# Nanobody variants against a META domain-containing protein

A loop proline, surrounded by aromatic side chains of the binder, sits at the centre of this site on a META domain-containing protein from Rhodanobacteraceae. The binder is a nanobody (VHH) that covers this loop and the strands beside it.

Target sequence: MTETWQRVDGEWRLRLVHTDRIRRNPPAIALNPQDIDPWVGTYGNGDATYRIERHGLKISGQRSGKQPEILEAEARDVLFQPDNLYVRKVLQRDAGGKVTGFMDRDENSDRLWTRVDR

Starting nanobody: QLQLVESGGGLVQAGGSLRLSCTASGSTKVMGWFRQGPGKEREFVAYIFIDWGLTYYADSVKGRFTISRDNAKNTLYLQMNSLKSEDTAVYYCAAKRSPRSGNNVWGKGTRVTVSS

The two are predicted to dock like this:
Amino acid sequence: MTETWQRVDGEWRLRLVHTDRIRRNPPAIALNPQDIDPWVGTYGNGDATYRIERHGLKISGQRSGKQPEILEAEARDVLFQPDNLYVRKVLQRDAGGKVTGFMDRDENSDRLWTRVDR
Amino acid sequence: QLQLVESGGGLVQAGGSLRLSCTASGSTKVMGWFRQGPGKEREFVAYIFIDWGLTYYADSVKGRFTISRDNAKNTLYLQMNSLKSEDTAVYYCAAKRSPRSGNNVWGKGTRVTVSS
């Protein structure tokens, strides 16, 4: 497998330098409507809002003032943007399981989006 | 590879109407309009996910602008009604071959000037 660092399925994992910067699509999983619907709604961060909508089995997200984007699931509670693989949306739930928001996580920061429509 | 050509810009009085067109040289699945006003950053105006039939609008244009597409002609339209001086901008067509694509391909823009 490894020379100084590894070769893994079509990519050198150079283990002294930053091979982790090569973005990969995570395996997307299919969610049913009952897994998607907890995400659906409007979230706030300061003056900005983010709206998540379901369209059949597809998920869209839209930050206020920006064009909409497609979201796919890495896990039930983890979405990603196929056109920007640096960011993960991690659903936040209270002790009773109620959705309170989601965390945008990237390499350099976390950003909390708090549910504002219910 | 993918090329976008806008047309239909011009001078129009406030309260008037104008229709912009954008013809794509190849297949697209996502198209939209953006604009850049004097001294401002480029901003989202309207967007369409073609296969889903879903349209989105900036709040500032909802109810006044209508995005539509003629699939046979690979042409995107923006019908702009009840124009205001704030709508003065260069309007850019944008497109992606797929909703999963990273960046928009951009047209060169068409200028719209709304006089009072």

Every effect described here reflects how a structure prediction rates the interface, so structures and outcomes alike are computed, not measured. Numbering runs sequentially along each chain and follows no antibody scheme. All replacements are in the binder, and each mutant is built on and compared with the baseline, the best design up to that point.

## 1. Tyr56Thr and Pro99Thr

Tyr56, just past CDR2, hydrogen-bonds to target Glu53, His55 and Ser60 and rests against Pro68. Pro99, in CDR3, touches target Ile70. The mutant ranks worse, and its position on the target is uncertain. Threonine may be too short to stand in for the tyrosine ring, though either replacement could contribute.

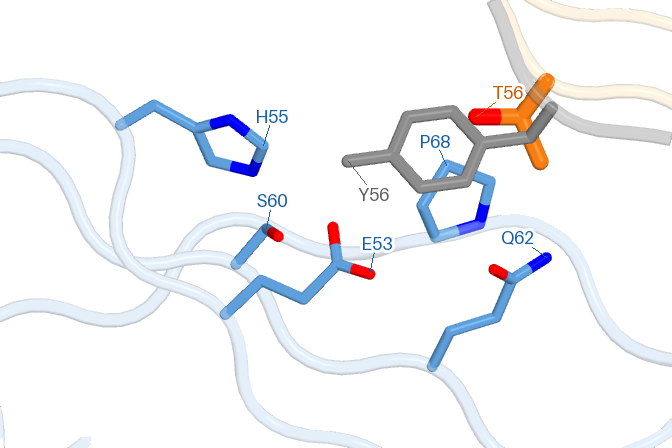
Tyr56Thr near target Glu53, His55, Ser60 and Pro68, with the old side chain gray, the new one orange and target residues blue. Only one of the repeated predictions is pictured each time, with dashes for its possible hydrogen bonds; the text counts only contacts that most of the models share.

## 2. Arg100Gly and Ser101Gly

In CDR3, Arg100 forms a salt bridge with target Glu72 and leans on Pro82, while Ser101 grazes target Asp83. The pair is predicted to diminish binding. No reliable complex emerges. Adjacent glycines remove both side chains and plausibly loosen the loop.

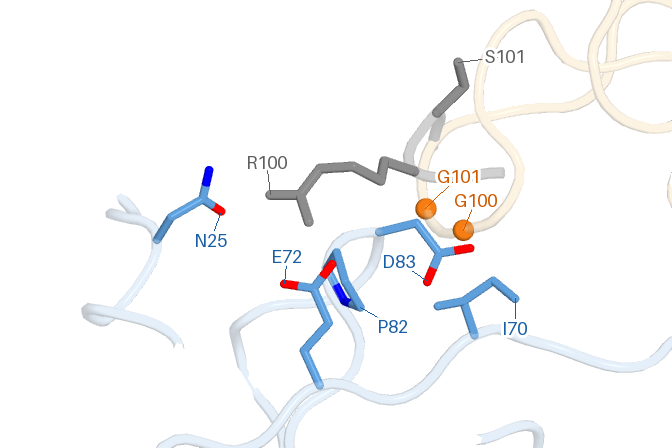
Arg100Gly and Ser101Gly, laid onto the earlier design's pose, near target Glu72, Pro82 and Asp83.

## 3. Trp52His

Trp52, in CDR2, lies across the target's strand residues His55, Lys58 and Ile70. With histidine there, the design ranks far worse and cannot be placed with confidence. The smaller, more polar ring probably cannot cover the surface that the indole spans.

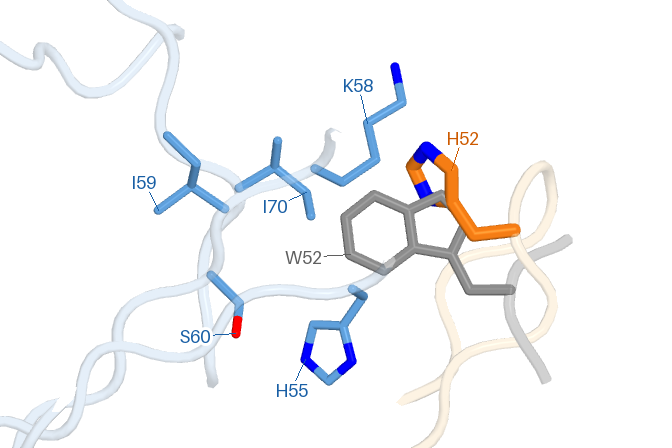
Trp52His beside target His55, Lys58 and Ile70.

## 4. Tyr47Arg

Framework residue Tyr47 sits against Gln67 and Pro68 of the target loop. The replacement is predicted to be very harmful. There is no dependable pose to inspect, but a flexible, charged side chain seems a poor substitute for a flat ring against proline.

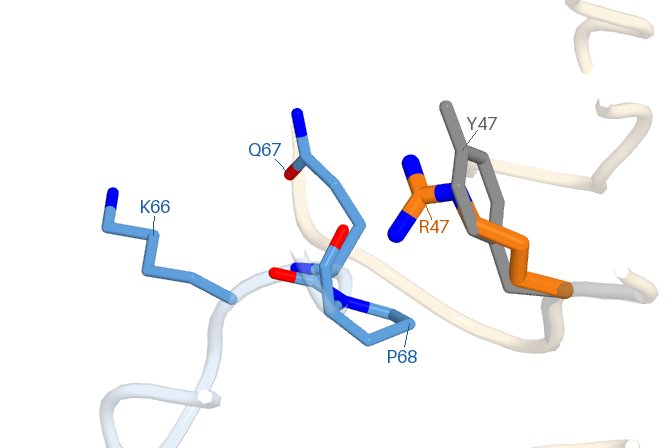
Tyr47Arg, laid onto the earlier design's pose, beside target Lys66, Gln67 and Pro68.

## 5. Tyr56Gln and Arg100Gln

Tyr56 bonds to target Glu53, His55 and Ser60 and touches Pro68, while Arg100 meets target Glu72 and Pro82. This mutant ranks far worse, leaving its contacts unresolved. Glutamine can hydrogen-bond but offers neither a ring nor a charge, and the two losses cannot be weighed separately here.

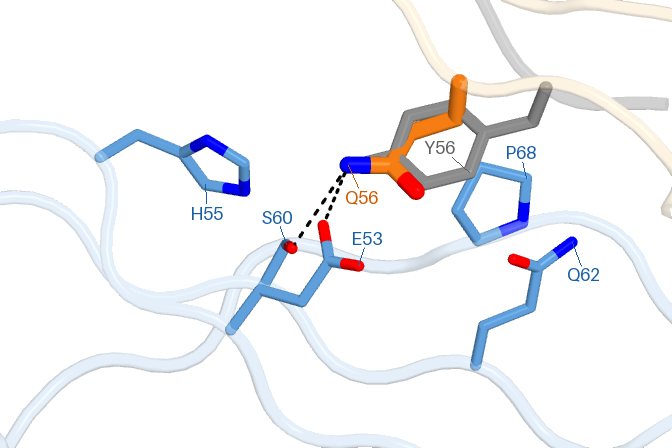
Tyr56Gln near target Glu53, His55, Ser60 and Pro68.

## 6. Pro99Asn and Gly102Pro

Within CDR3, Pro99 contacts target Ile70 and Gly102 only brushes target Asp83. Together the replacements rank better, and both enter the baseline.

Asn99 and Pro102 keep those same contacts. Elsewhere, binder Phe49 gains target Glu69, and Trp52 trades target His55 for Ile59. Relocating the proline may favor a better-fitting loop shape, although neither replacement can be credited alone.

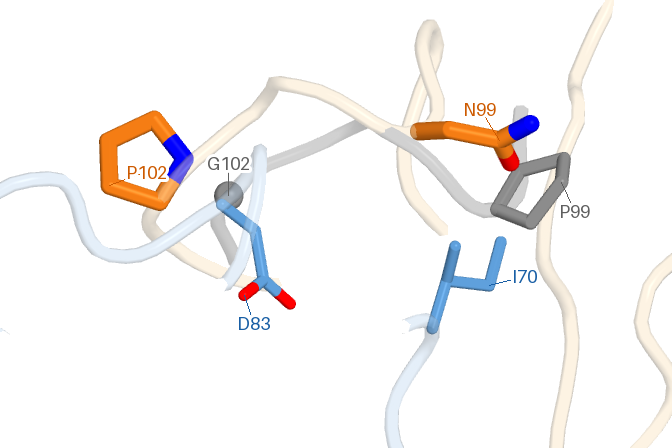
Pro99Asn and Gly102Pro with target Ile70 and Asp83.

## 7. Val30Ser

Val30, at the end of CDR1, makes no lasting contact with the target. Serine is predicted to boost binding greatly and is carried forward.

Ser30 has no steady partner on the target either. However, binder Tyr47 and Asn104 now hydrogen-bond to target Gln67, while Arg100 loses its salt bridge to target Glu72. The benefit appears indirect, perhaps because a smaller, polar residue lets the neighboring loops settle differently.

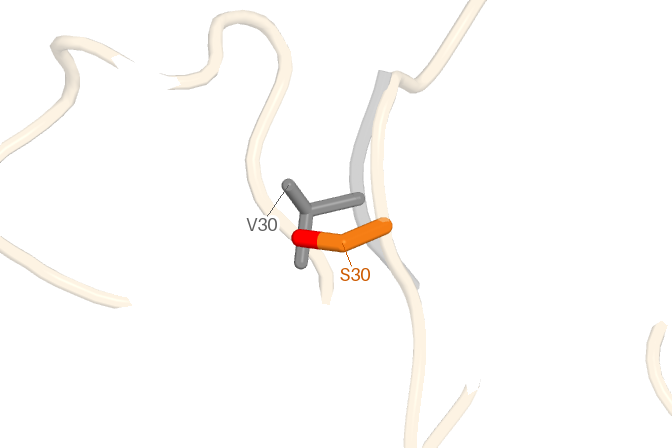
Val30Ser, with no target residue close enough to be drawn.

## 8. Phe49Val

Phe49, at the start of CDR2, covers target Pro68, Glu69 and Ile70. The valine mutant ranks far worse. Val49 loses steady contact, suggesting that the ring's reach matters and hydrophobicity alone is insufficient. Renewed contacts from Trp52 to target His55 and from Arg100 to target Glu72 do not compensate.

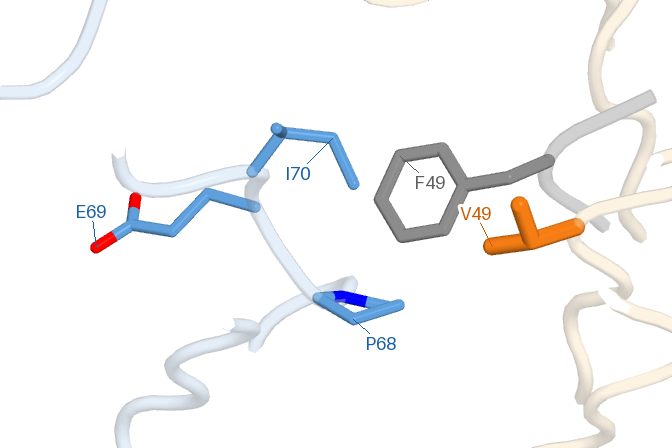
Phe49Val beside target Pro68, Glu69 and Ile70.

## 9. Trp52Met and Lys96His

Trp52 rests on target Lys58 and Ile70, and Lys96, at the base of CDR3, forms a salt bridge with target Asp83. These replacements are predicted to diminish binding sharply.

Met52 keeps the same partners, but His96 touches target Asp83 without a salt bridge, and binder Asn99 leaves target Ile70. The lost charge pair, the slimmer side chain at position 52, or both may be responsible.

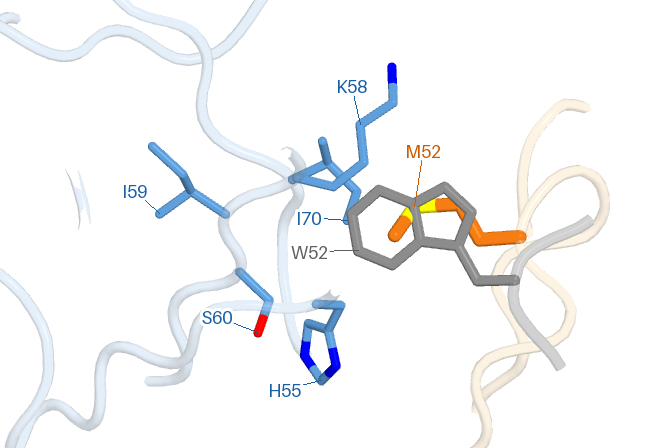
Trp52Met beside target His55, Lys58 and Ile70.

## 10. Pro102Arg

Pro102 makes only glancing contact with target Asp83. Arginine ranks worse. It lies against target Asp83 and Asn84, and binder Lys96 loses its salt bridge to that aspartate, although Arg100 regains target Glu72. The long side chain may displace the lysine, or the loop may miss proline's stiffness.

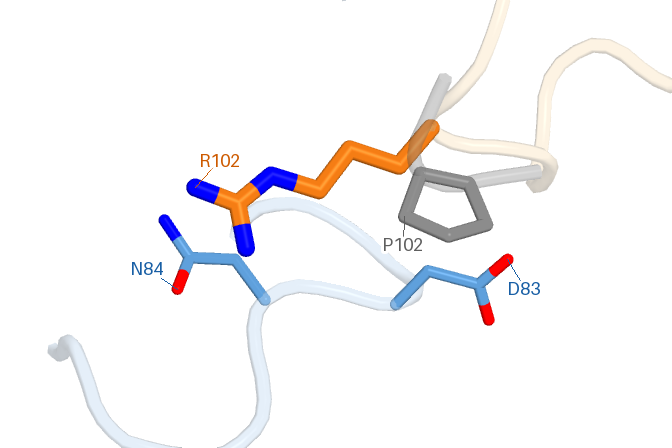
Pro102Arg next to target Asp83 and Asn84.

## 11. Trp52Ser and Ser101Thr

Trp52 presses against target Lys58 and Ile70, while Ser101 just reaches target Asp83. The combination is predicted to be very harmful.

Ser52 holds no steady contact, Thr101 skims target Arg7, Trp12 and Asp83, and Arg100 pairs with target Glu72 again. Loss of the indole is a likely cause, consistent with Trp52His, but the threonine may add to it.

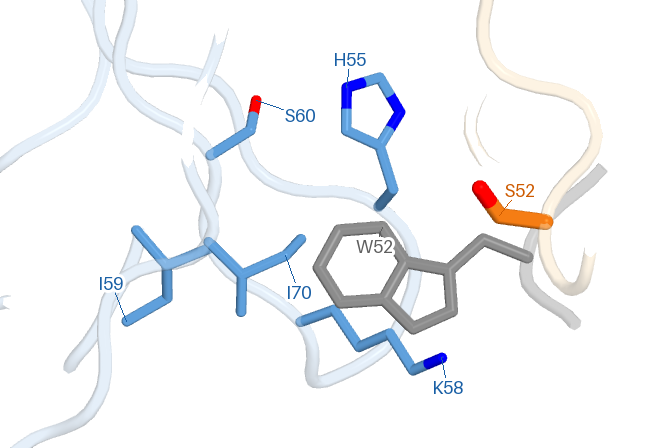
Trp52Ser near target His55, Lys58 and Ile70.

## 12. Leu54Thr

Leu54, in CDR2, touches target His55. Threonine is predicted to be helpful and joins the baseline. Thr54 keeps that contact, Trp52 also reaches target His55, and Arg100 recovers its salt bridge with target Glu72. A smaller, more polar neighbor may suit the histidine and leave room for the indole.

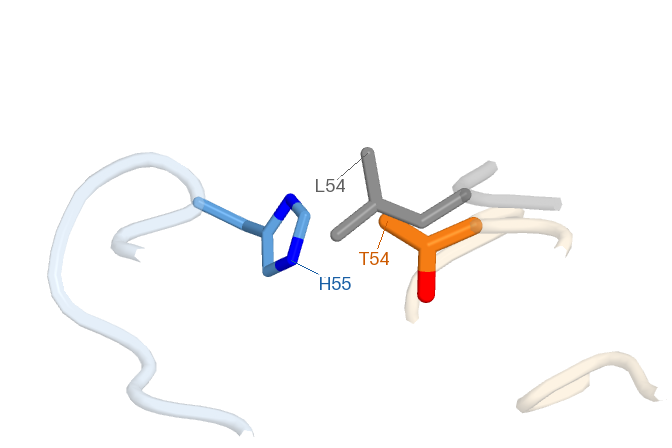
Leu54Thr against target His55.

## 13. Ser101Gly

Ser101, in CDR3, scarcely contacts target Asp83. With glycine, the design ranks far worse.

Gly101 has the same marginal contact, but the binder's rings shift. Phe44 loses target Pro68, Trp52 loses target Ile59, Phe49 exchanges target Glu69 for Ser60, and Tyr56 gains target Gln62 and a hydrogen bond to Glu53. These mixed changes do not clearly explain the result, and extra loop flexibility is one possibility.

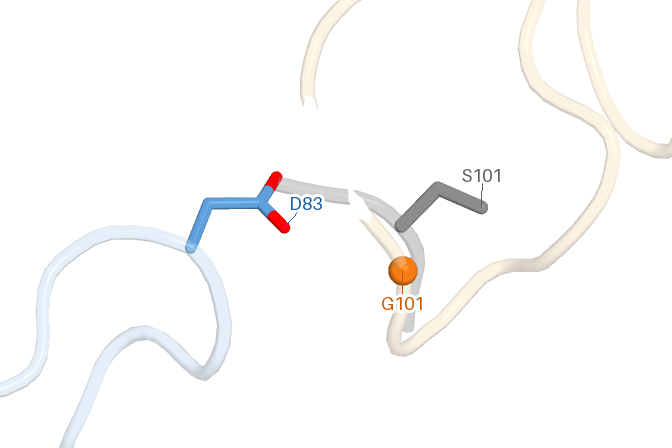
Ser101Gly near target Asp83, with the old binder laid onto the new pose.

## 14. Lys96Val

Lys96 pairs its positive charge with target Asp83. Valine is predicted to diminish binding severely, and the modelled complex becomes unreliable. A short, nonpolar side chain cannot form a salt bridge, which points to that interaction as important and fits the result for the mutant containing His96.

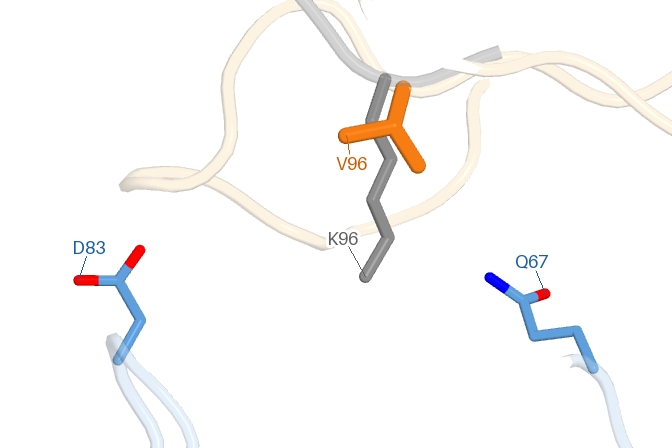
Lys96Val with target Gln67 and Asp83.

## 15. Tyr56Thr

In the current baseline, Tyr56 hydrogen-bonds to target His55 and Ser60 and lies against Pro68. Made alone, the replacement ranks worse. Thr56 retains only target Pro68, and binder Phe44 loses target Gly65. Threonine probably lacks the bulk to span the gap between the target's loop and strands.

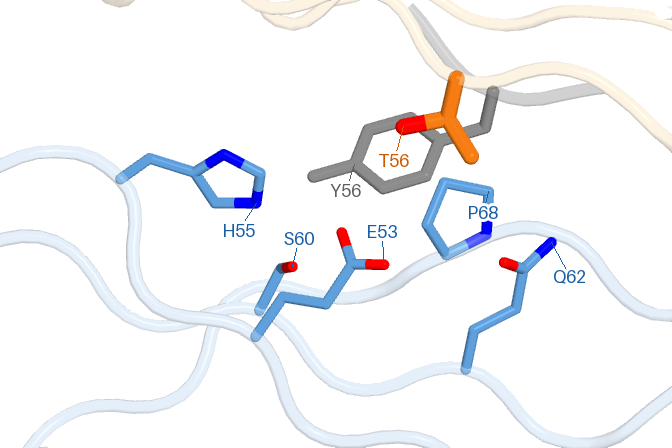
Tyr56Thr beside target His55, Ser60 and Pro68.

## 16. Tyr56Trp

Tyr56 again starts with hydrogen bonds to target His55 and Ser60 and contact with Pro68. Tryptophan is predicted to be harmless, ranking about the same, and the baseline keeps tyrosine.

Trp56 rests against target Ser60 and Pro68 without those hydrogen bonds. Thr54 also loses target His55, and Arg100 its bridge to target Glu72. A broad aromatic surface seems able to make up for the missing polar contacts.

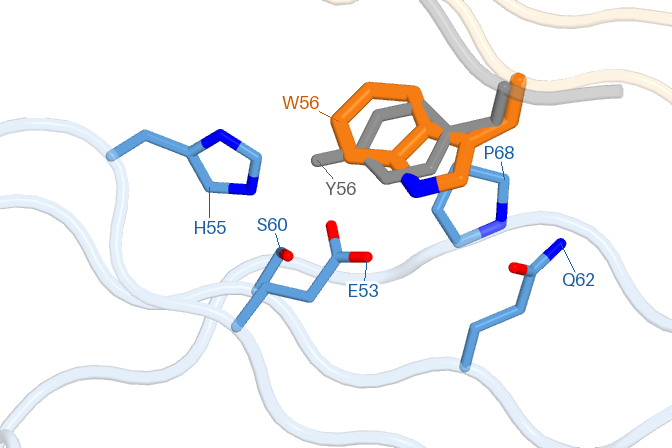
Tyr56Trp beside target His55, Ser60 and Pro68.

## The resulting design

The best design carries Val30Ser, Leu54Thr, Pro99Asn and Gly102Pro. It ranks far better than the start, and its interface is predicted with confidence.

Final sequence: QLQLVESGGGLVQAGGSLRLSCTASGSTKSMGWFRQGPGKEREFVAYIFIDWGTTYYADSVKGRFTISRDNAKNTLYLQMNSLKSEDTAVYYCAAKRSNRSPNNVWGKGTRVTVSS

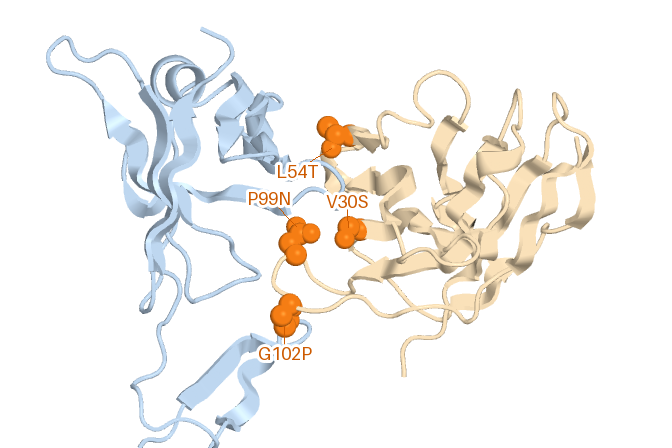
The whole final complex, with the target pale blue, the binder pale orange and side chains that differ from the start as orange spheres.

## What this target wants from a binder

The predictions favor large aromatic side chains around target Pro68 and the adjacent strands. These are binder Tyr47 on the loop, Phe49 reaching target Ile70, Trp52 across the strands, and tyrosine or tryptophan at position 56. Binder Phe34, Phe44 and Asn104 also meet target Gln67, though no mutant tests them.

Among the charge pairs, the predictions most clearly favor binder Lys96 opposite target Asp83. The bridge from Arg100 to target Glu72 comes and goes without tracking the ranking. Supporting positions in the binder do better with serine at 30, threonine at 54, and a CDR3 that combines Asn99, Ser101 and Pro102.

The modelled results argue against shrinking the aromatic residues, placing arginine at 47 or 102, removing the charge at 96, or putting glycine at 101. Positions 30 and 101 also show that a residue with little or no target contact can strongly affect predicted binding.